# Reshaping a nanobody against the ChsH2 OB-fold domain

The target is the ChsH2 C-terminal OB-fold domain-containing protein, and the binder is a nanobody.

Target sequence: MESPAFTFAAHAARQELAYQVDAAGLPLWPPQVRGAGWRVSDGLGTVYATTTLRRAGEEPLDLSLVDLDDGVRLMSRIVGVAPEDVSIGMRVRLTWDGEVPLFTPEQDG

Starting nanobody: QVQLVESGGGLVQAGGSLRLSCAASGFTFFLFLAYWYRQAPGKEREWVAAIWLFDGSTEYADSVKGRFTISRDNAKNTVYLQMNSLKPEDTAVYYCYVLARRTYWGQGTQVTVSA

This is the structural model for those sequences.
């Protein structure tokens, strides 16, 4: 039985954001044993919800739910903009810190 | 200098409990996903549990759901696997994997569950 987390990580090693589909072909998140197949996201999405995570001794960071156009809602960070400037409805595109999928405002900046 | 160290394995009777630890050191960057993997002699590797370190969301393989709990202590950069109601079929080497800038893994810790 293949590990969903290992499969996700293997895709991330190639800078591919993979998600699953169920037996009916509908998007499935998070990766789980019962997923019927894998797809690679186009990396485009919209901020559904956002908050600023504040921990003592650390800079504030964004924590956002991103609705991918592919139909998956995942949690990640919006970078390339101050956390307080992240807003619901913002269009974002996939970017990478090595093998970690992050998002940035869709414009080139 | 990046290192993952698993610990907490050992010999336990069926029905017993163990708590595995995966301590991460030398990381200066964001940790995204951690998961436990296990492999019994002569068998394929099997995913056990995962935790998304960003939000704390957890997922479990069906074979351990309800018995195992994955958790984290971000202050210590440590991920845990609490294993309850252990069965002989849980006998395996347990590996911790962490996705950060790349995937890191440790050398594993042996869990042996006697009938």
């Amino acid at each position: 039985m293949e590990s969903p987390a290992f499969t996700f990580a293997a895709h991330a090693a190639r800078q591919e954001l993979a998600y699953q589909v169920d037996a009916a072909g509908l998007p499935l998140w998070p990766p789980q044993v019962r997923g019927a197949g894998w797809r690679v996201s186009d990396g485009l999405g919209t901020v559904y919800a956002t908050t600023t995570l504040r921990r003592a001794g650390e800079e504030p960071l964004d924590l956002s739910l991103v609705d991918l156009d592919d139909g998956v809602r995942l949690m990640s960070r919006i970078v390339g903009v101050a956390p307080e400037d992240v807003s619901i409805g913002m269009r974002v595109r996939l970017t990478w810190d090595g093998e970690v999928p992050l998002f940035t405002p869709e414009q080139d900046g | 200098q990046v290192q993952l160290v698993e610990s907490g394995g050992g010999l336990v009777q069926a029905g017993g409990s163990l708590r595995l630890s995966c301590a991460a050191s030398g990381f200066t960057f964001f940790l995204f996903l951690a998961y436990w993997y296990r492999q019994a002699p002569g068998k394929e590797r099997e995913w056990v549990a995962a935790i998304w370190l960003f939000d704390g969301s957890t997922e479990y393989a069906d074979s351990v759901k309800g018995r195992f709990t994955i958790s984290r202590d971000n202050a210590k950069n440590t991920v845990y696997l609490q294993m309850n109601s252990l069965k002989p079929e849980d006998t395996a080497v347990y590996y911790c994997y962490v996705l950060a800038r790349r995937t890191y893994w440790g050398q594993g810790t042996q869990v042996t569950v006697s009938a």

No laboratory measurement stands behind this account: the structures are modelled, and each effect is called from a structure prediction model's score for the interface. Residues are numbered sequentially along each chain, not by an antibody scheme.

## Serine in place of Arg101, glycine in place of Arg102

This candidate changes two neighbours in the nanobody's third binding loop, CDR3. Predicted affinity decreases. In the reference, Arg101 packs against the target's Asp97 and forms a salt bridge with it, while its backbone hydrogen-bonds to the backbone of Glu99. Arg102 lies against Glu99. The candidate's own placement is too uncertain to read. Losing two positive charges beside acidic residues probably hurts, though the pair cannot be separated. The starting design remains the reference.

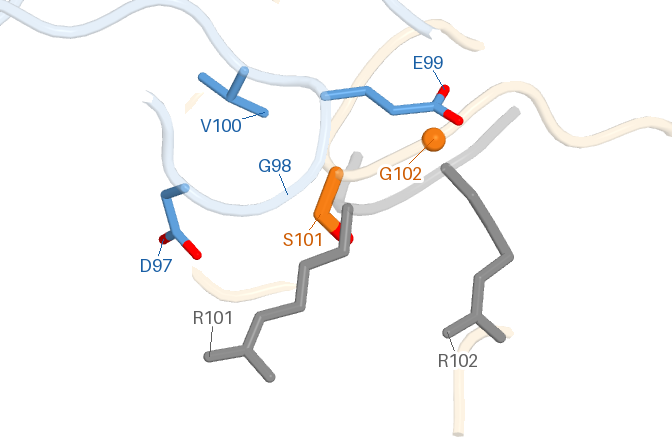
Serine in place of Arg101 and glycine in place of Arg102, near target residues Asp97, Gly98, Glu99 and Val100; old side chains are gray, new ones orange and target residues blue. Here and below, any dashes link polar atoms that lie close in one sampled model; the discussion ignores those that don't recur across predictions.

## Tyrosine in place of Phe30

This replacement, in CDR1, is predicted to be harmless, leaving the interface about as good as before. Phe30 packs on the target's Arg77; Tyr30 keeps no lasting contact with the target. The lost contact apparently contributed little. With no gain to justify a change, the reference keeps Phe30.

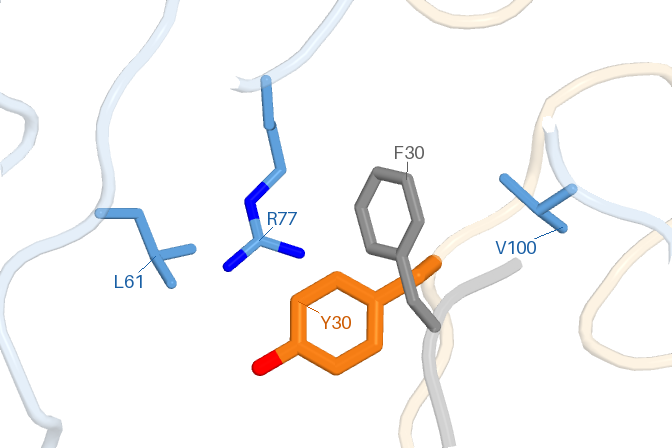
Tyrosine in place of Phe30, with target residues Leu61, Arg77 and Val100.

## Tyrosine in place of Leu99

This single CDR3 replacement is predicted to weaken binding. Leu99 sits against the target's Phe8, on a helix, and Glu99, in a loop. The model gives no dependable position for Tyr99, so its new contacts cannot be compared. A likely reason is size: tyrosine is bulkier than the leucine that already fits there. Leu99 stays in the reference.

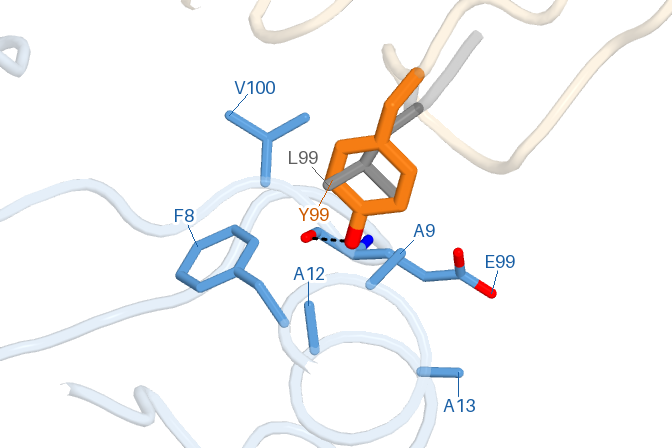
Tyrosine in place of Leu99, with target residues Phe8, Ala9, Ala12, Ala13, Glu99 and Val100.

## Threonine in place of Asp55, tyrosine in place of Leu99

Here the same tyrosine is joined by a CDR2 replacement, and the modelled interface deteriorates. Asp55 makes no lasting contact with the target in the reference, whereas Leu99 touches Phe8 and Glu99. Again the candidate's pose is unreliable. Tyr99 is already predicted to be harmful alone, so it may account for the loss; what Thr55 adds is unknown. Neither change is kept.

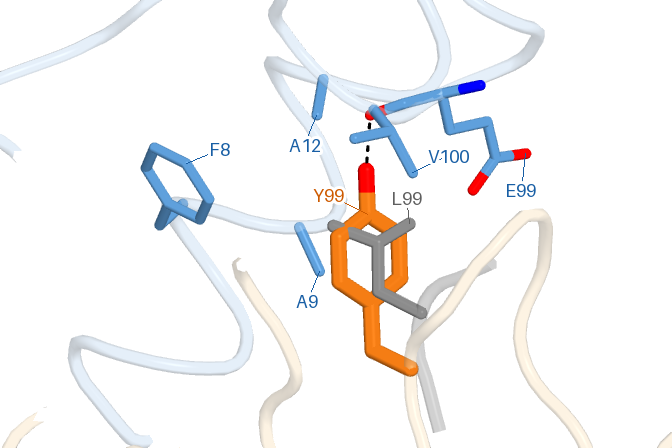
Tyrosine in place of Leu99 in the paired candidate, with target residues Phe8, Ala9, Ala12, Glu99 and Val100.

## Isoleucine in place of Phe32

This CDR1 replacement is predicted to be harmful. Phe32 packs on the target's Phe8 and Pro101, a greasy patch shared by a helix and a strand. Isoleucine is also greasy but lacks the flat aromatic ring, which may be what this patch favors. The candidate's placement is too doubtful to show which contacts survive. The reference retains Phe32.

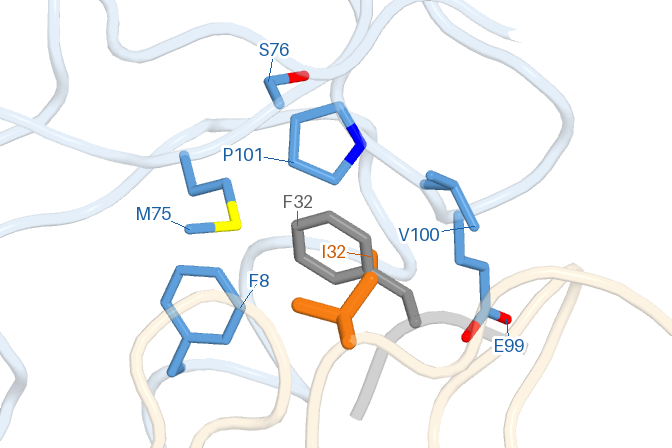
Isoleucine in place of Phe32, with target residues Phe8, Met75, Ser76, Glu99, Val100 and Pro101.

## Tryptophan in place of Glu59, tryptophan in place of Ala100

Two large aromatic side chains enter this candidate, one in CDR2 and one in CDR3, and predicted affinity decreases. In the reference, Glu59 only grazes the target's Pro31 and Gln32, and Ala100 makes similarly light contact with Asp97, Glu99 and Val100. The new arrangement is not modelled firmly enough to interpret. Crowding by the added bulk is a plausible cause, but either tryptophan could be responsible. The reference is unchanged.

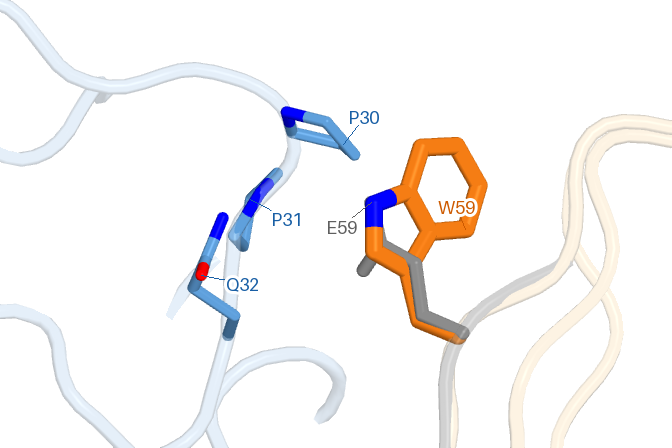
Tryptophan in place of Glu59, laid onto the earlier design's pose, with target residues Pro30, Pro31 and Gln32.

## Glycine in place of Leu33, leucine in place of Phe54

This candidate trims a CDR1 side chain to nothing and swaps a CDR2 ring for a smaller aliphatic group. It is predicted to weaken binding. Leu33 packs on the target's Ala5, and Phe54 on Leu63 and Met75. Both replacements reduce greasy surface, which probably costs packing, but the pose is uncertain and the two effects remain entangled. Leu33 and Phe54 are retained.

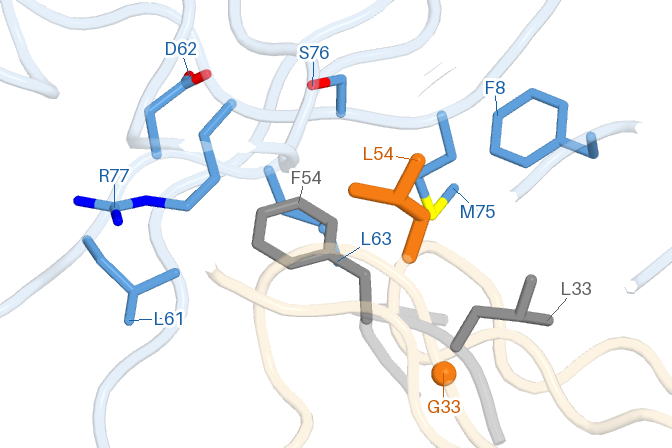
Leucine in place of Phe54 and glycine in place of Leu33, laid onto the earlier design's pose, with target residues Phe8, Leu61, Asp62, Leu63, Met75, Ser76 and Arg77.

## Histidine in place of Leu33, tyrosine in place of Arg102

This pair spans CDR1 and CDR3, and the modelled interface deteriorates. Leu33 rests on the target's Ala5, and Arg102 on Glu99. Histidine is more polar than leucine, while tyrosine lacks arginine's positive charge, so each change could plausibly hurt. No trustworthy pose is available to tell them apart. The starting design continues as the reference.

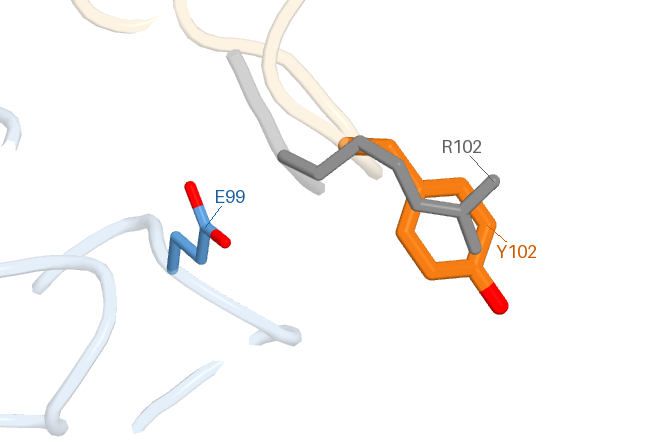
Tyrosine in place of Arg102, laid onto the earlier design's pose, with target residue Glu99.

## Phenylalanine in place of Asp55, isoleucine in place of Ala100

This candidate puts larger greasy side chains into CDR2 and CDR3, and is predicted to be harmful. Asp55 has no stable target partner in the reference, and Ala100 merely brushes Asp97, Glu99 and Val100. Those light contacts do not explain the loss, and the candidate's unclear placement offers no further help. Neither replacement can be blamed individually, and neither is adopted.

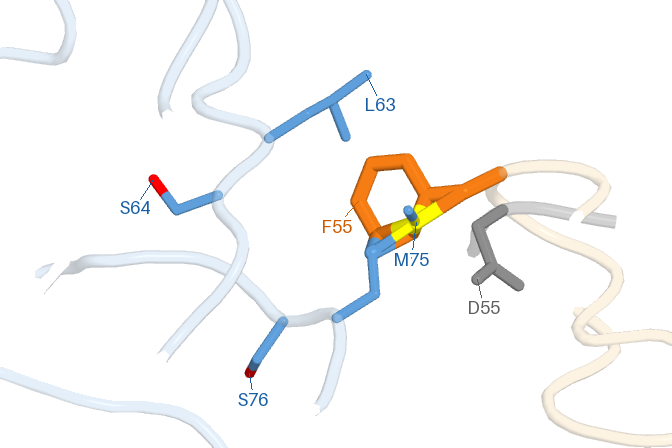
Phenylalanine in place of Asp55, with target residues Leu63, Ser64, Met75 and Ser76.

## Valine in place of Phe32, glutamate in place of Asp55

This CDR1 and CDR2 pair is predicted to strengthen binding, and both replacements enter the reference. Phe32 had packed on the target's Phe8 and Pro101; Val32 packs on Val100 instead. Asp55 had no lasting contact, while Glu55 hydrogen-bonds to Trp29, in a target loop. Glutamate's longer side chain may help it reach. Elsewhere, the side chain of Trp52 gains a hydrogen bond to the backbone of Pro31, and Leu99 also packs on Ala9. The pair alone does not show which replacement helps.

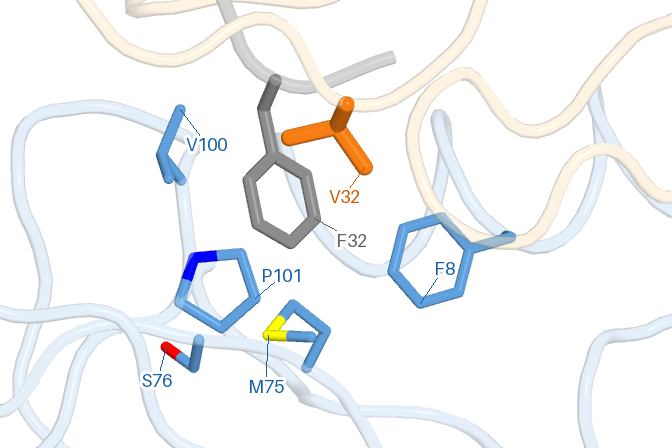
Valine in place of Phe32, with target residues Phe8, Met75, Ser76, Val100 and Pro101.

## Asparagine in place of Phe30

Tried on the updated reference, this CDR1 replacement is predicted to be harmless, with no clear change. Phe30 packs on Arg77; Asn30 has only light contact with Leu61, Arg77 and Val100. Around it, Tyr37 gains a hydrogen bond to the target's Glu2 and Glu55 packs on Met75, while Trp52 loses its bond to Pro31. These shifts may offset one another. Phe30 stays.

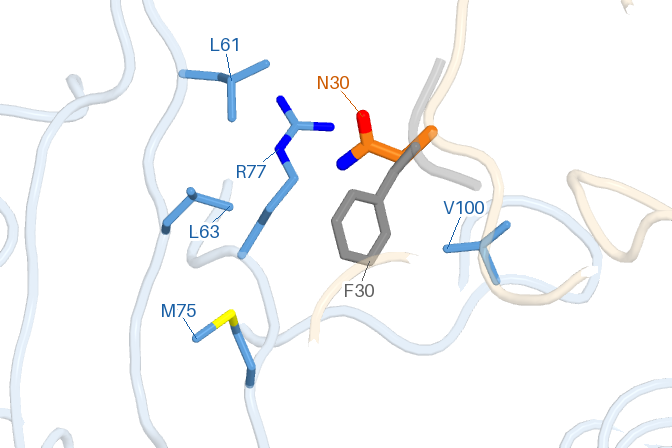
Asparagine in place of Phe30, with target residues Leu61, Leu63, Met75, Arg77 and Val100.

## Methionine in place of Tyr35, serine in place of Arg102

Predicted affinity decreases for this candidate. Met35 still packs on the target's Ala5, as Tyr35 did, and Trp52 now reaches Ala5 too. But Tyr37, a framework residue, no longer packs on Phe6, and Thr103 loses the hydrogen bond from its backbone to Glu99. Arg102's slight contact with Glu99 also disappears. The lost contacts plausibly outweigh the one gained, though the two replacements cannot be judged separately. The reference stands.

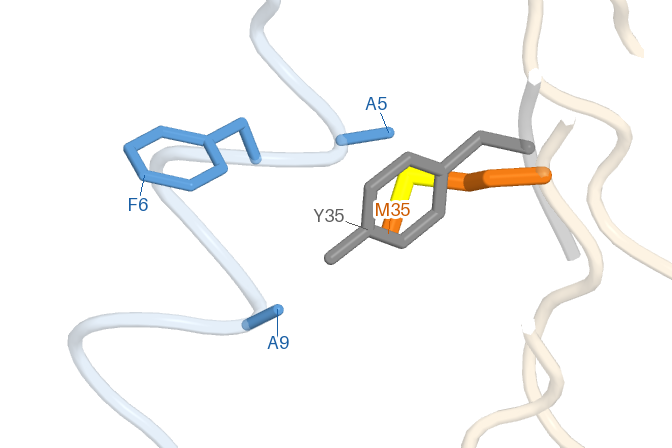
Methionine in place of Tyr35, with target residues Ala5, Phe6 and Ala9.

## Tryptophan in place of Leu99, histidine in place of Arg101

This CDR3 pair is predicted to be severely harmful. Leu99 packs on the target's Phe8, Ala9 and Glu99. Arg101 holds its salt bridge and packing with Asp97, plus a backbone-to-backbone hydrogen bond with Glu99. Tryptophan is much larger than leucine, and histidine is a weaker positive charge than arginine; either could contribute to the loss. The new pose is too uncertain to divide the blame. Both original residues remain.

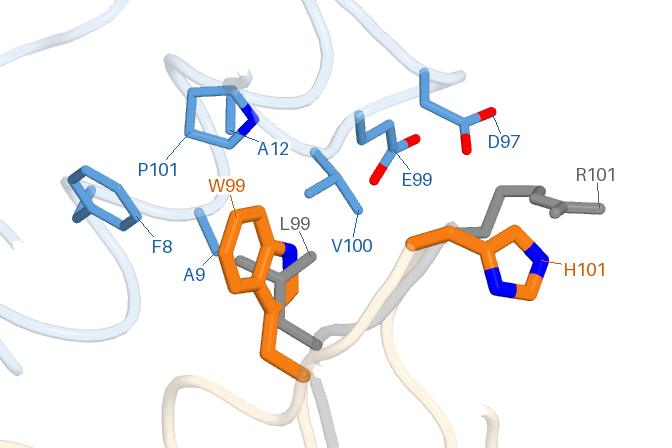
Tryptophan in place of Leu99 and histidine in place of Arg101, with target residues Phe8, Ala9, Ala12, Asp97, Glu99, Val100 and Pro101.

## Phenylalanine in place of Val32

This replacement restores the original CDR1 residue while keeping Glu55, and the modelled interface improves. Val32 packed only on the target's Val100; Phe32 covers Phe8, Val100 and Pro101. Its larger aromatic surface probably suits this patch better. Glu55 also packs on Met75, although Trp52 loses its hydrogen bond to Pro31. The new reference differs from the starting design only at position 55, so the predicted gain over the start now belongs to Glu55.

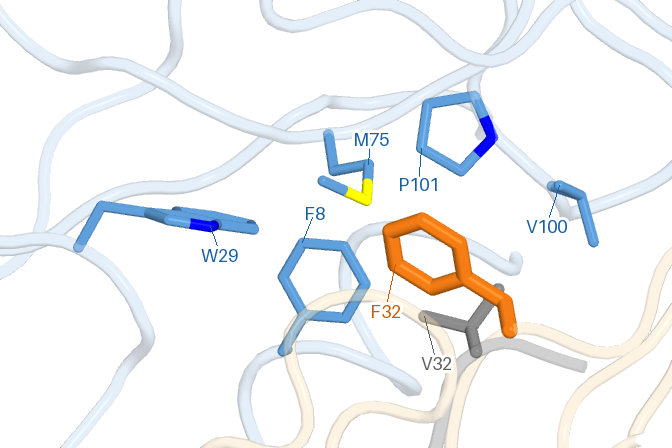
Phenylalanine in place of Val32, with target residues Phe8, Trp29, Met75, Val100 and Pro101.

## Serine in place of Phe29, glutamine in place of Glu59

This pair is predicted to strengthen binding by a large margin, and both replacements are carried forward. In CDR1, residue 29 only skims the target's Asp97, before and after. In CDR2, Glu59 packed on Gln32 and its side chain hydrogen-bonded to the backbone of Val33; Gln59 instead bonds to the backbone of Pro31. Glutamine keeps hydrogen-bonding ability without the negative charge, which may help. Still, the contacts do not account for so large a gain, and the two contributions are unresolved.

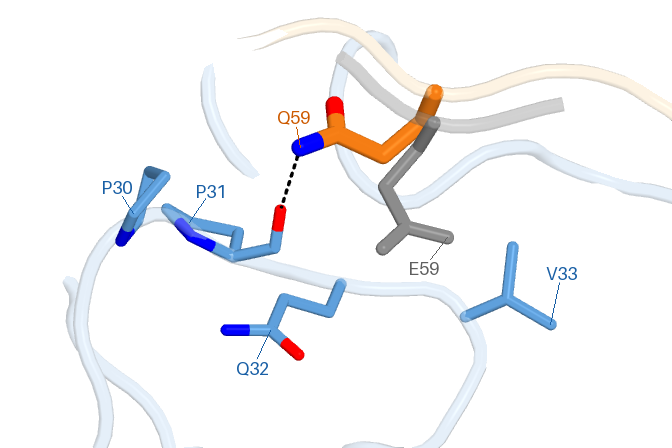
Glutamine in place of Glu59, with target residues Pro30, Pro31, Gln32 and Val33.

## Valine in place of Glu55

This single CDR2 replacement is predicted to be severely harmful. Glu55 hydrogen-bonds to the target's Trp29 and packs on Met75. Val55 keeps the Met75 contact but loses the bond, since its side chain has no polar group to form one. That loss is the likeliest reason. Nearby, Phe30 exchanges packing on Leu61 for packing on Val100. The reference keeps Glu55.

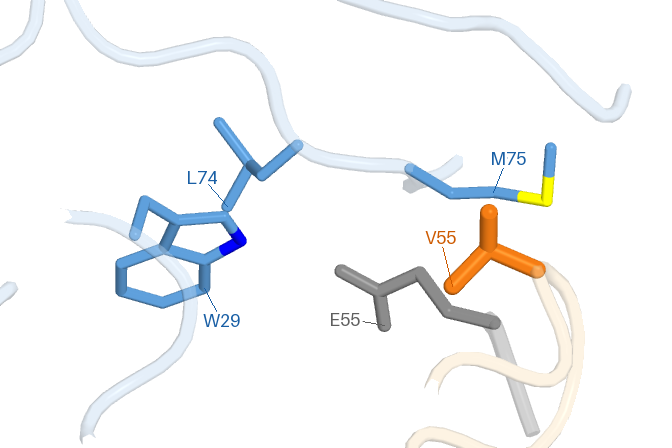
Valine in place of Glu55, with target residues Trp29, Leu74 and Met75.

## Threonine in place of Glu55, glutamate in place of Gln59

With these two CDR2 replacements, the modelled interface deteriorates sharply. Thr55 has no lasting target contact, so both the Trp29 bond and Met75 packing disappear. Glu59 returns to packing on Gln32 and bonding to the backbone of Val33. Tyr37 gains Phe6 and Trp47 gains Pro4, but Leu99 loses Ala9. Losing Glu55 was already costly with valine, so it may explain much of this result; the effect of Glu59 is not isolated. Neither replacement is kept.

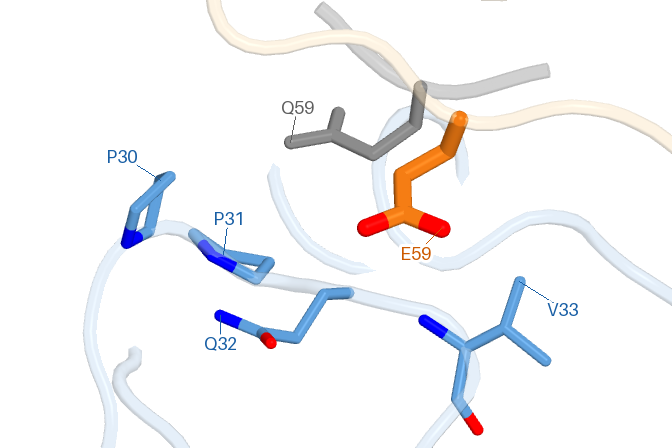
Glutamate in place of Gln59, with target residues Pro30, Pro31, Gln32 and Val33.

## Tryptophan in place of Phe32

This CDR1 replacement is predicted to weaken binding greatly. Trp32 keeps Phe32's packing on the target's Phe8, Trp29, Val100 and Pro101, and adds Leu74. Tyr35 and Tyr37 both gain Phe6. Yet Phe54 loses Ser76, and Glu55 loses Met75. The extra bulk may disturb its neighbours, but the contacts alone do not explain so large a drop. Phe32 remains in the reference.

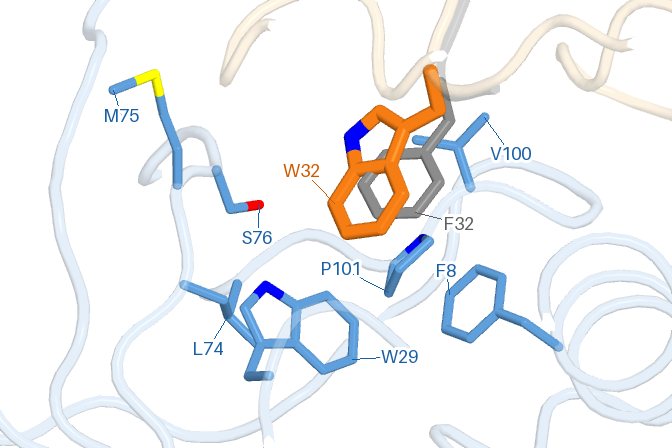
Tryptophan in place of Phe32, with target residues Phe8, Trp29, Leu74, Met75, Ser76, Val100 and Pro101.

## Tyrosine in place of Phe54, isoleucine in place of Ala100

This CDR2 and CDR3 pair is predicted to be harmful. Phe54 packs on the target's Met75, Ser76 and Arg77; Tyr54 packs on Leu65 and Met75. Residue 100 has only faint contact either way. Tyr35 gains Phe6, Trp52 gains Ala5, and Trp47's side chain bonds to the backbone of Met1. Against that, Phe30 loses Leu61, Phe32 loses Val100 and Trp47 loses Val33. This broad reshuffling may be unfavorable, but neither replacement can be singled out.

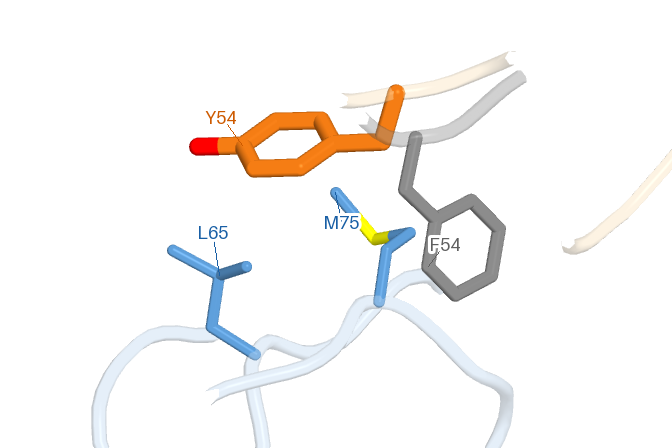
Tyrosine in place of Phe54, with the old binder laid onto the new pose and target residues Leu65 and Met75.

## The best design

The overall best is the reference with Ser29, Glu55 and Gln59. Its modelled interface is confident, and its predicted affinity is far above the starting design's.

Final nanobody: QVQLVESGGGLVQAGGSLRLSCAASGFTSFLFLAYWYRQAPGKEREWVAAIWLFEGSTQYADSVKGRFTISRDNAKNTVYLQMNSLKPEDTAVYYCYVLARRTYWGQGTQVTVSA

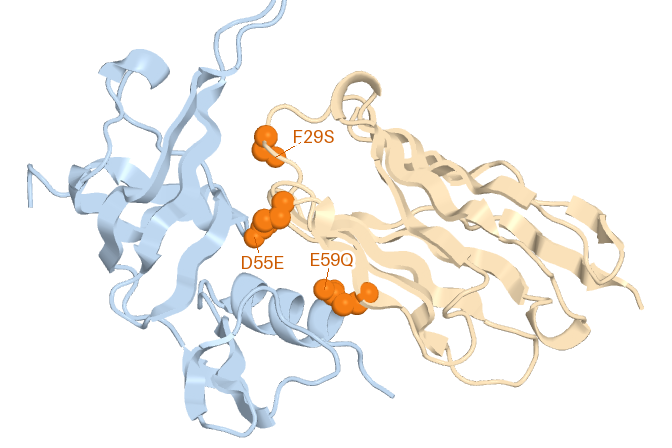
The whole final complex, with the target pale blue, the binder pale orange and the side chains that differ from the start shown as orange spheres.

## What this target wants from a binder

The predictions favor a nanobody that joins a greasy core to a few well-placed polar contacts. Position 32 wants phenylalanine, set among the target's Phe8, Trp29, Val100 and Pro101: isoleucine and tryptophan are each predicted to be harmful, and phenylalanine outranks valine when Glu55 is present. Position 99 favors leucine; tyrosine is harmful alone, and tryptophan fares badly in a pair.

Position 55 wants glutamate, which can bond to Trp29. It outranks aspartate, and replacing it with valine is very costly. At position 59, glutamine looks promising beside Pro31, but its benefit was never separated from that of Ser29.

Arg101 suits acidic Asp97, and keeping its positive charge is sensible, though its replacements were always paired. The same doubt applies to Arg102, Leu33, Tyr35 and Phe54: every candidate altering them was predicted to be worse, but always with a second change. Trp47, Trp52 and Thr103 also contribute contacts in the final model, yet were never replaced.

Position 30 is more forgiving, since tyrosine and asparagine both leave the prediction about unchanged. What to avoid, then, is extra bulk at positions 32 and 99, and loss of the glutamate at 55. Larger side chains at position 100 are also doubtful, though they were tested only in pairs.